# Binding a greasy patch on a Gloeothece cyclase/dehydrase

This site on a cyclase/dehydrase from Gloeothece posed a problem of mixed chemistry. Its leucines, prolines, methionine and tryptophan offered nonpolar surface to bury, while a neighboring glutamine and lysine needed water or polar partners. Every structure and binding effect described here came from computation, not experiment.

Target sequence: MLINLTSRIPFPRPLVYATFRDCLVDLVPYIPSVKNIEIKSRQNKPDHIESINEWRGKGEIPGLLKPWIKEDLLTWTEYNIWKEGTFSLEWRIQTHAFTEAVQWAGINHFIDKEGTTLIESQGQLKIDPKGLKNIPPLMRSQAAQVAEKYLAKQVEPNLSLMSEGVRQYLSKQTRQ

Starting minibinder, 77 residues: DGEKKKKEFLASIKVNKKEIEKDLEEVDDDDDDKEFLQNLADLADIFTEHAAGADADDIDELIDDFDFVLKVYKEFQ

On binder helix 2, Glu35 formed a salt bridge with target Lys149, Phe36 lay against target Gly63 and Leu64, and Leu43 met target Met139 and Gln142. Binder Ile46, Phe47 and His50 gathered around target Leu138, with Phe47 also reaching Met139. On helix 3, Asp65 and Phe68 touched target Pro136, Phe68 also met target Trp68, and Val69 and Val72 contacted target Met139 and Pro67, respectively.

All mutations were made in the binder, each set on the best design so far, called the template.

## Design 1

Given Asp42→Asn + His50→Lys + Val72→Ile, the model expected greatly diminished binding. In the template, Asp42 grazed target Gln142, His50 met target Leu138, and Val72 met target Pro67. The variant could not be placed reliably, so its contacts were unknown, and it was dropped.

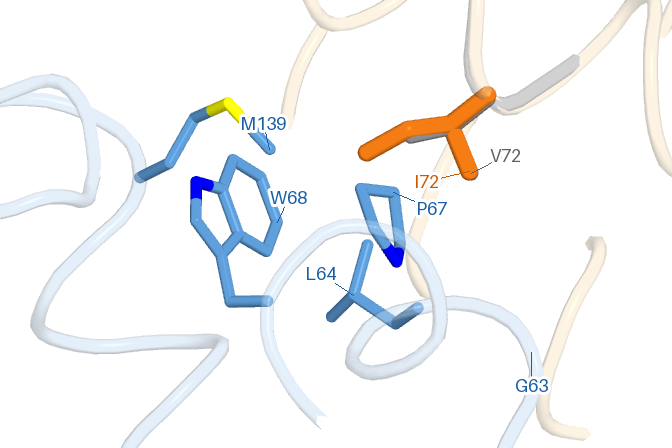
Val72→Ile, overlaid on the earlier pose, with the old side chain gray, the new one orange, and target residues including Leu64, Pro67 and Trp68 blue. Dashes in these pictures mark polar contacts in a single prediction; the text follows the consensus of the predictions, so the two can differ.

## Design 2

Under Asp30→Asn + Phe76→Trp, predicted binding was essentially unaffected. Neither loop position 30 nor helix 3 position 76 touched the target steadily, before or after. A salt bridge appeared between binder Asp32 and target Lys153 without evident benefit, and the template stayed.

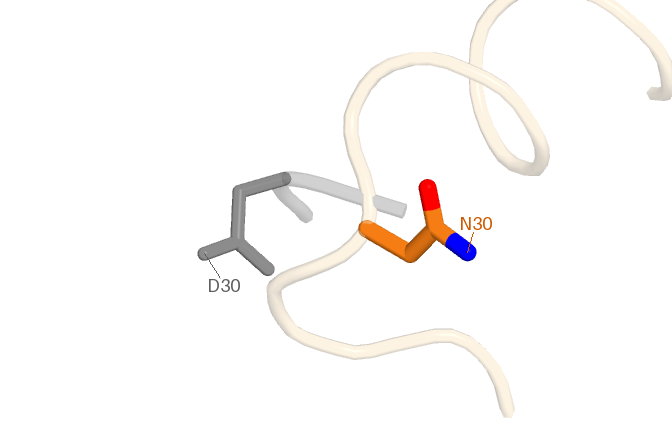
Asp30→Asn, with no target residue near enough to draw.

## Design 3

The Phe36→Tyr + Val69→Pro variant underperformed the template in predicted binding and was set aside. Phe36 had covered target Gly63 and Leu64, and Val69 target Met139, but no dependable complex emerged for their replacements. Proline lacks the backbone NH needed for helical hydrogen bonding and may have distorted helix 3.

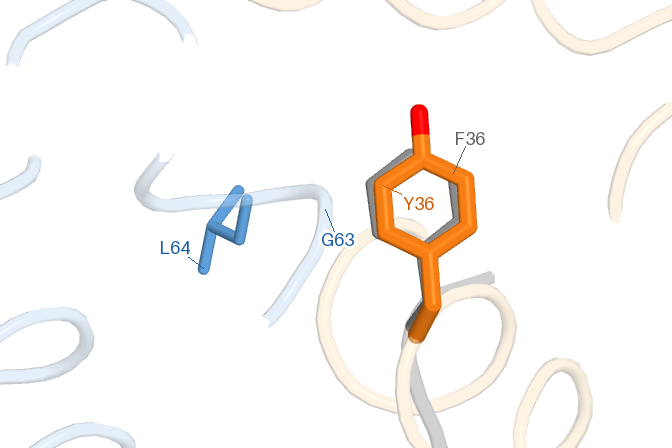
Phe36→Tyr beside target Gly63 and Leu64.

## Design 4

When Phe36→Tyr + Leu43→Val was introduced, modelled binding weakened, and the template was retained. Tyr36 kept the old contacts and added a hydrogen bond to the backbone of target Gly63. The shorter Val43 still reached target Met139 and Gln142, though perhaps burying less surface, and binder Phe47 lost Met139. Since Tyr36 allowed a defined complex here, proline was the likelier disruptor in design 3.

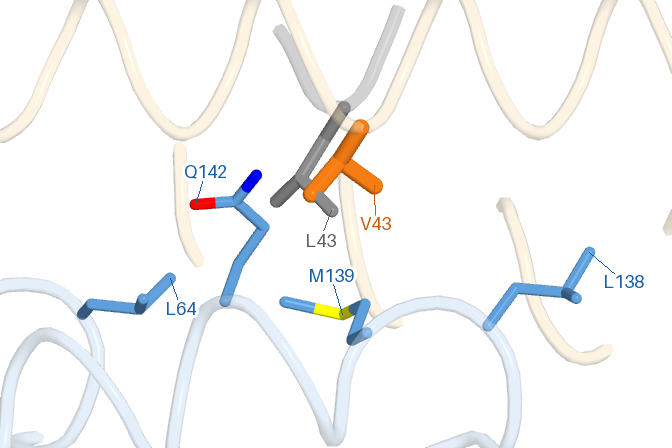
Leu43→Val among target Leu64, Leu138, Met139 and Gln142.

## Design 5

Given Glu35→Trp + Asn39→Met + Val72→Leu, expected binding fell sharply, and the design was discarded. Tryptophan could not replace Glu35's salt bridge to target Lys149. Asn39 had skimmed target Leu64, Gln142 and Val146, and Val72 had rested on target Pro67. Without a trustworthy new structure, the cause remained open.

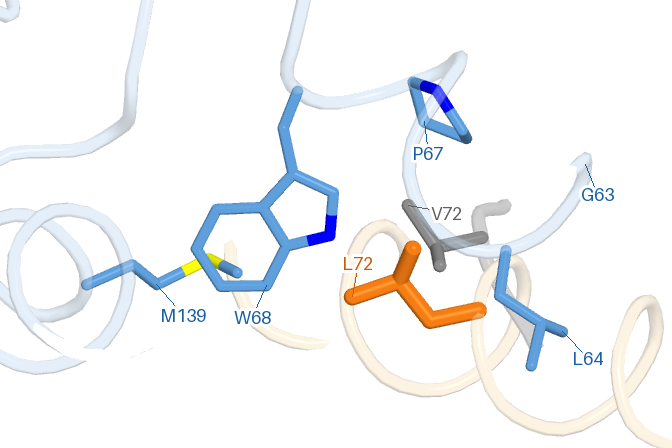
Val72→Leu near target Leu64, Pro67 and Trp68.

## Design 6

Under Asp42→Asn + Asp67→Lys, predicted binding was better, and this design became the template. Position 42 on helix 2 still only grazed target Gln142, and position 67 on helix 3 still had no steady partner, so these contacts did not explain the gain. Reducing the acidic binder's negative charge may have helped.

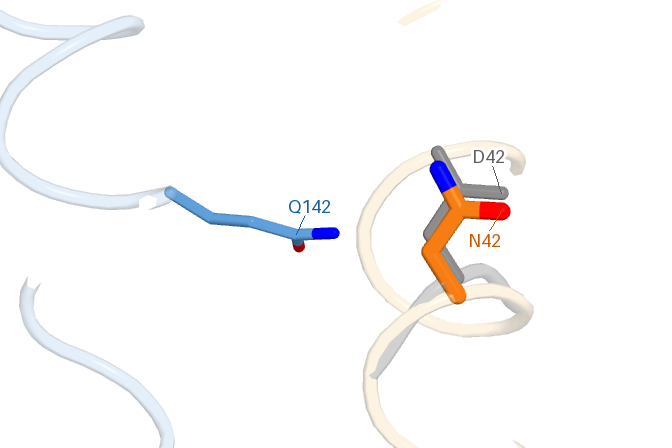
Asp42→Asn beside target Gln142.

## Design 7

The Glu35→Lys + Phe36→Trp + Phe68→Tyr variant fell far below the new template in computed binding and was not kept. Its placement was uncertain. Charge reversal at position 35 plausibly turned attraction to target Lys149 into repulsion. The larger aromatics may also have fitted poorly where Phe36 had met target Gly63, and Phe68 target Trp68 and Pro136.

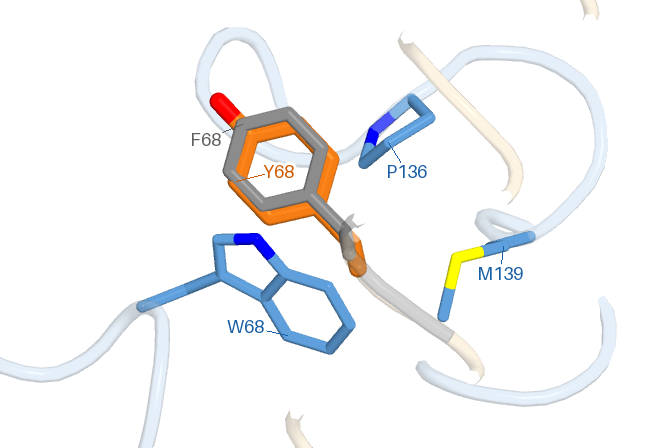
Phe68→Tyr near target Trp68, Pro136 and Met139.

## Design 8

When Ile46→Trp + Val72→Leu was introduced, predicted binding weakened greatly, and the template stood. Ile46 had contacted target Leu138, and Val72 target Leu64 and Pro67. Both replacements added bulk, suggesting crowding, but there was no reliable complex to confirm it.

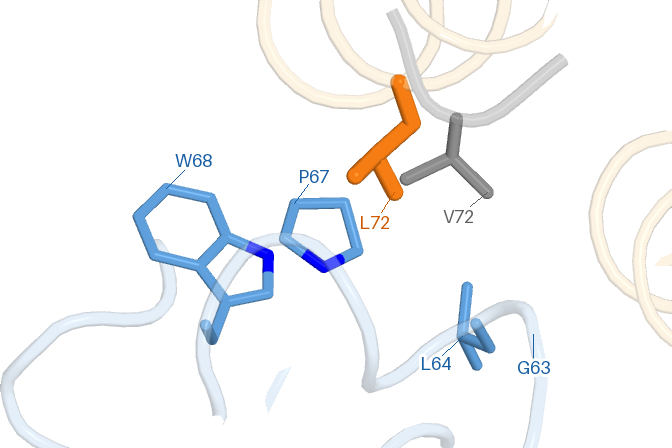
Val72→Leu with target Gly63, Leu64, Pro67 and Trp68.

## Design 9

Given Asn42→Pro + Phe47→Arg + Phe68→Trp, the model expected much poorer binding, and the set was dropped. The new contacts were unresolved. Proline, beside target Gln142, could have bent helix 2, while arginine brought charge to a position facing the nonpolar target Leu138 and Met139. The binder's new tryptophan may have been too large against target Trp68 and Pro136.

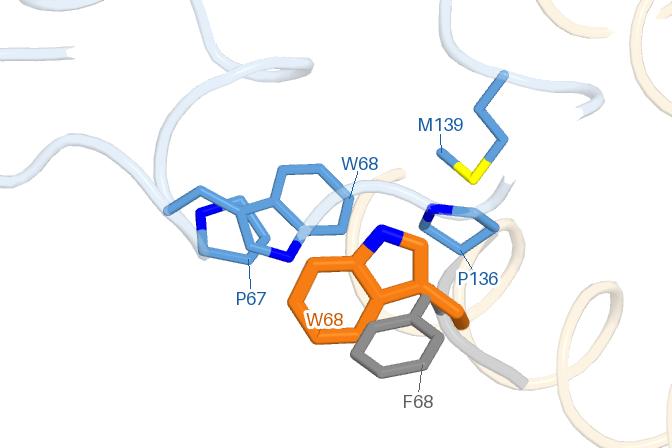
Binder Phe68→Trp, overlaid on the earlier pose, near target Pro67, Trp68, Pro136 and Met139.

## Design 10

Under Leu43→Tyr + Phe47→Tyr, modelled binding was far worse, leaving the template unchanged. Both original side chains had pressed against target Met139. Burying hydroxyl groups there without partners would be costly, although the variant gave no credible arrangement to inspect.

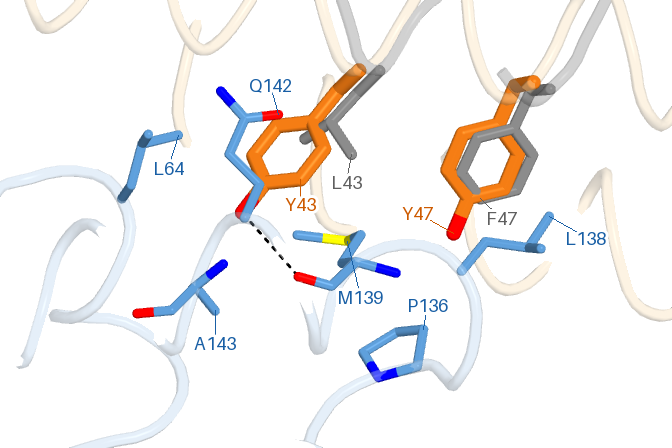
Leu43→Tyr + Phe47→Tyr near target Leu64, Leu138, Met139 and Gln142.

## Design 11

The Phe47→Leu + Asp65→Glu + Phe68→Arg variant trailed the template badly in predicted binding and was rejected. Phe47 had covered target Leu138 and Met139, while Asp65 and Phe68 shared target Pro136. No clear binding geometry remained, possibly because two aromatic rings had been removed from the nonpolar interface.

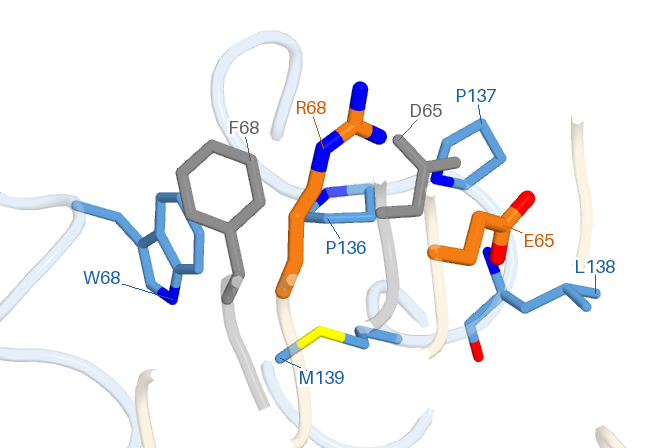
Asp65→Glu + Phe68→Arg near target Trp68, Pro136, Leu138 and Met139.

## Design 12

When Leu43→Met + Phe47→Gln was introduced, computed binding dropped steeply, and neither mutation was kept. The binder's position was uncertain. Flexible methionine replaced the leucine facing target Met139 and Gln142, and polar glutamine was probably a poor substitute for a phenyl ring against target Leu138 and Met139.

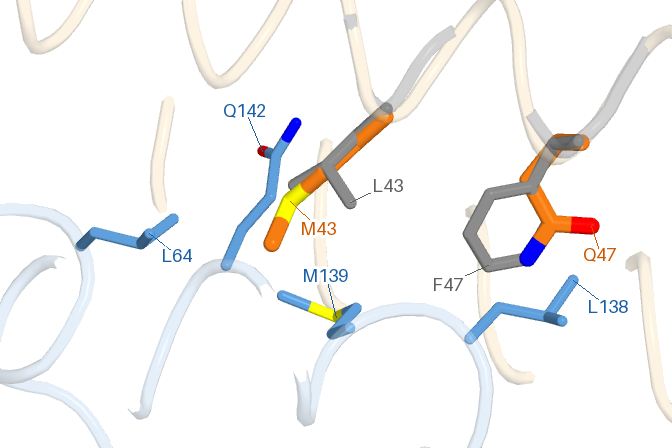
Leu43→Met + Phe47→Gln, overlaid on the earlier pose, with target Leu64, Leu138, Met139 and Gln142.

## Design 13

Given Leu40→Met + Ile46→Val, the model expected diminished binding, and the template stayed. Met40, like leucine, only brushed target Leu64, and Val46 still met target Leu138 with one carbon fewer. Binder Phe47 lost target Met139, but these small shifts did not establish a cause.

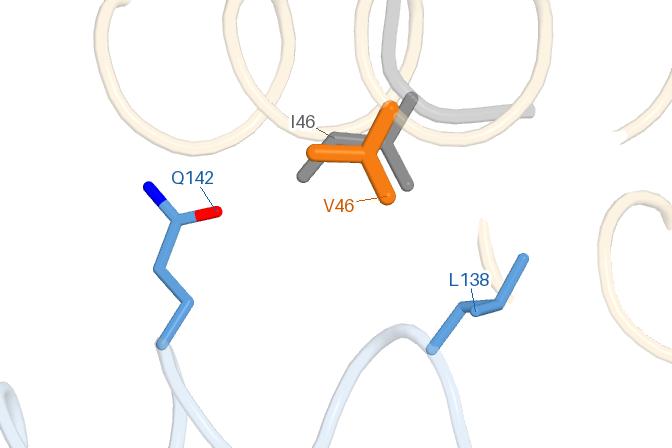
Ile46→Val beside target Leu138 and Gln142.

## Design 14

Under Phe36→Leu + Leu43→Ile + Leu62→Tyr, predicted binding was better, and all three mutations entered the template. Leu36 touched target Gly63 and Leu64, whereas the template's Phe36 had reached only Gly63. Ile43 kept target Met139 and Gln142 and added Leu64, which binder Asn39 also engaged. On helix 3, Tyr62 rested against target Leu138, which Leu62 had hardly reached. Fuller burial of both target leucines plausibly helped, though no single mutation could be credited.

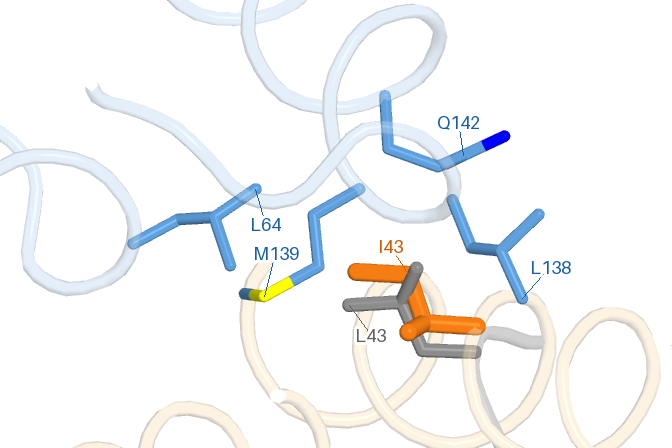
Leu43→Ile among target Leu64, Leu138, Met139 and Gln142.

## Design 15

The His50→Met + Tyr62→Trp variant greatly underperformed this template in modelled binding and was discarded. His50 and Tyr62 had both contacted target Leu138. Reshaping them together may have spoiled that fit, but the new complex was too uncertain to tell.

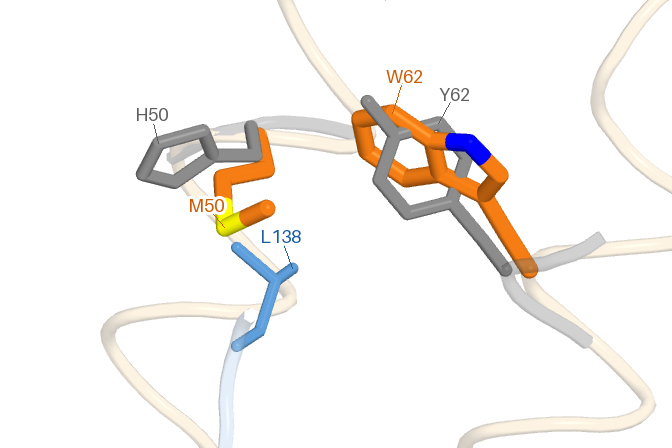
His50→Met + Tyr62→Trp, overlaid on the earlier pose, beside target Leu138.

## Design 16

When Ala41→Ile + Ile46→Lys was introduced, predicted binding improved, and both mutations were kept. Position 41 had no steady target contact in either form. Position 46 exchanged packing against target Leu138 for a hydrogen bond to target Gln142, whose amide suits lysine's long reach and donor group. Binder Phe68 gained target Met139 and binder Lys71 gained target Pro67, while binder Asn39 and Phe47 lost Leu64 and Met139, respectively. The Phe47 contact with Met139 therefore seemed dispensable.

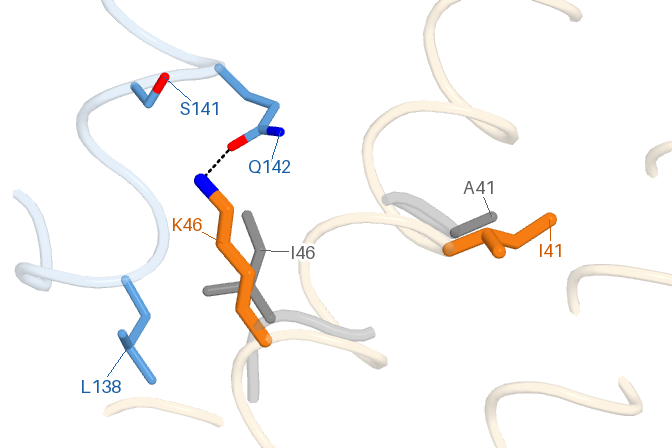
Ala41→Ile + Ile46→Lys with target Leu138, Ser141 and Gln142.

## What the predictions favored

Design 16 was the best overall, with predicted binding far better than at the start. It combined the mutations of designs 6, 14 and 16.

Final sequence: DGEKKKKEFLASIKVNKKEIEKDLEEVDDDDDDKELLQNLINIADKFTEHAAGADADDIDEYIDDFKFVLKVYKEFQ

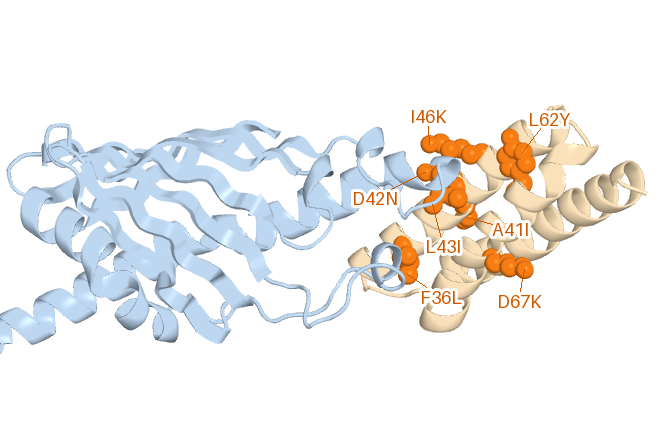
The final complex, with the target pale blue, the binder pale orange, and side chains that differ from the start as orange spheres.

The predictions favored a closely fitted nonpolar core. Medium aliphatic side chains suited binder positions 36 and 43, with leucine on target Gly63 and Leu64 and isoleucine on target Met139 and Gln142. The rings of binder Phe47, His50 and Tyr62 surrounded target Leu138. Binder Phe68 spanned target Pro67, Trp68, Pro136 and Met139, flanked by the binder's compact Val69 and Val72. The target's polar residues had polar partners: binder Glu35 for Lys149, and binder Lys46 for Gln142.

The predictions disfavored designs with proline in the interface helices, polar or charged replacements for binder Phe47 or Phe68, loss of the acid at position 35, or extra bulk at positions 36 and 72. Because mutations always came in groups, these preferences were inferred from combinations rather than isolated one residue at a time.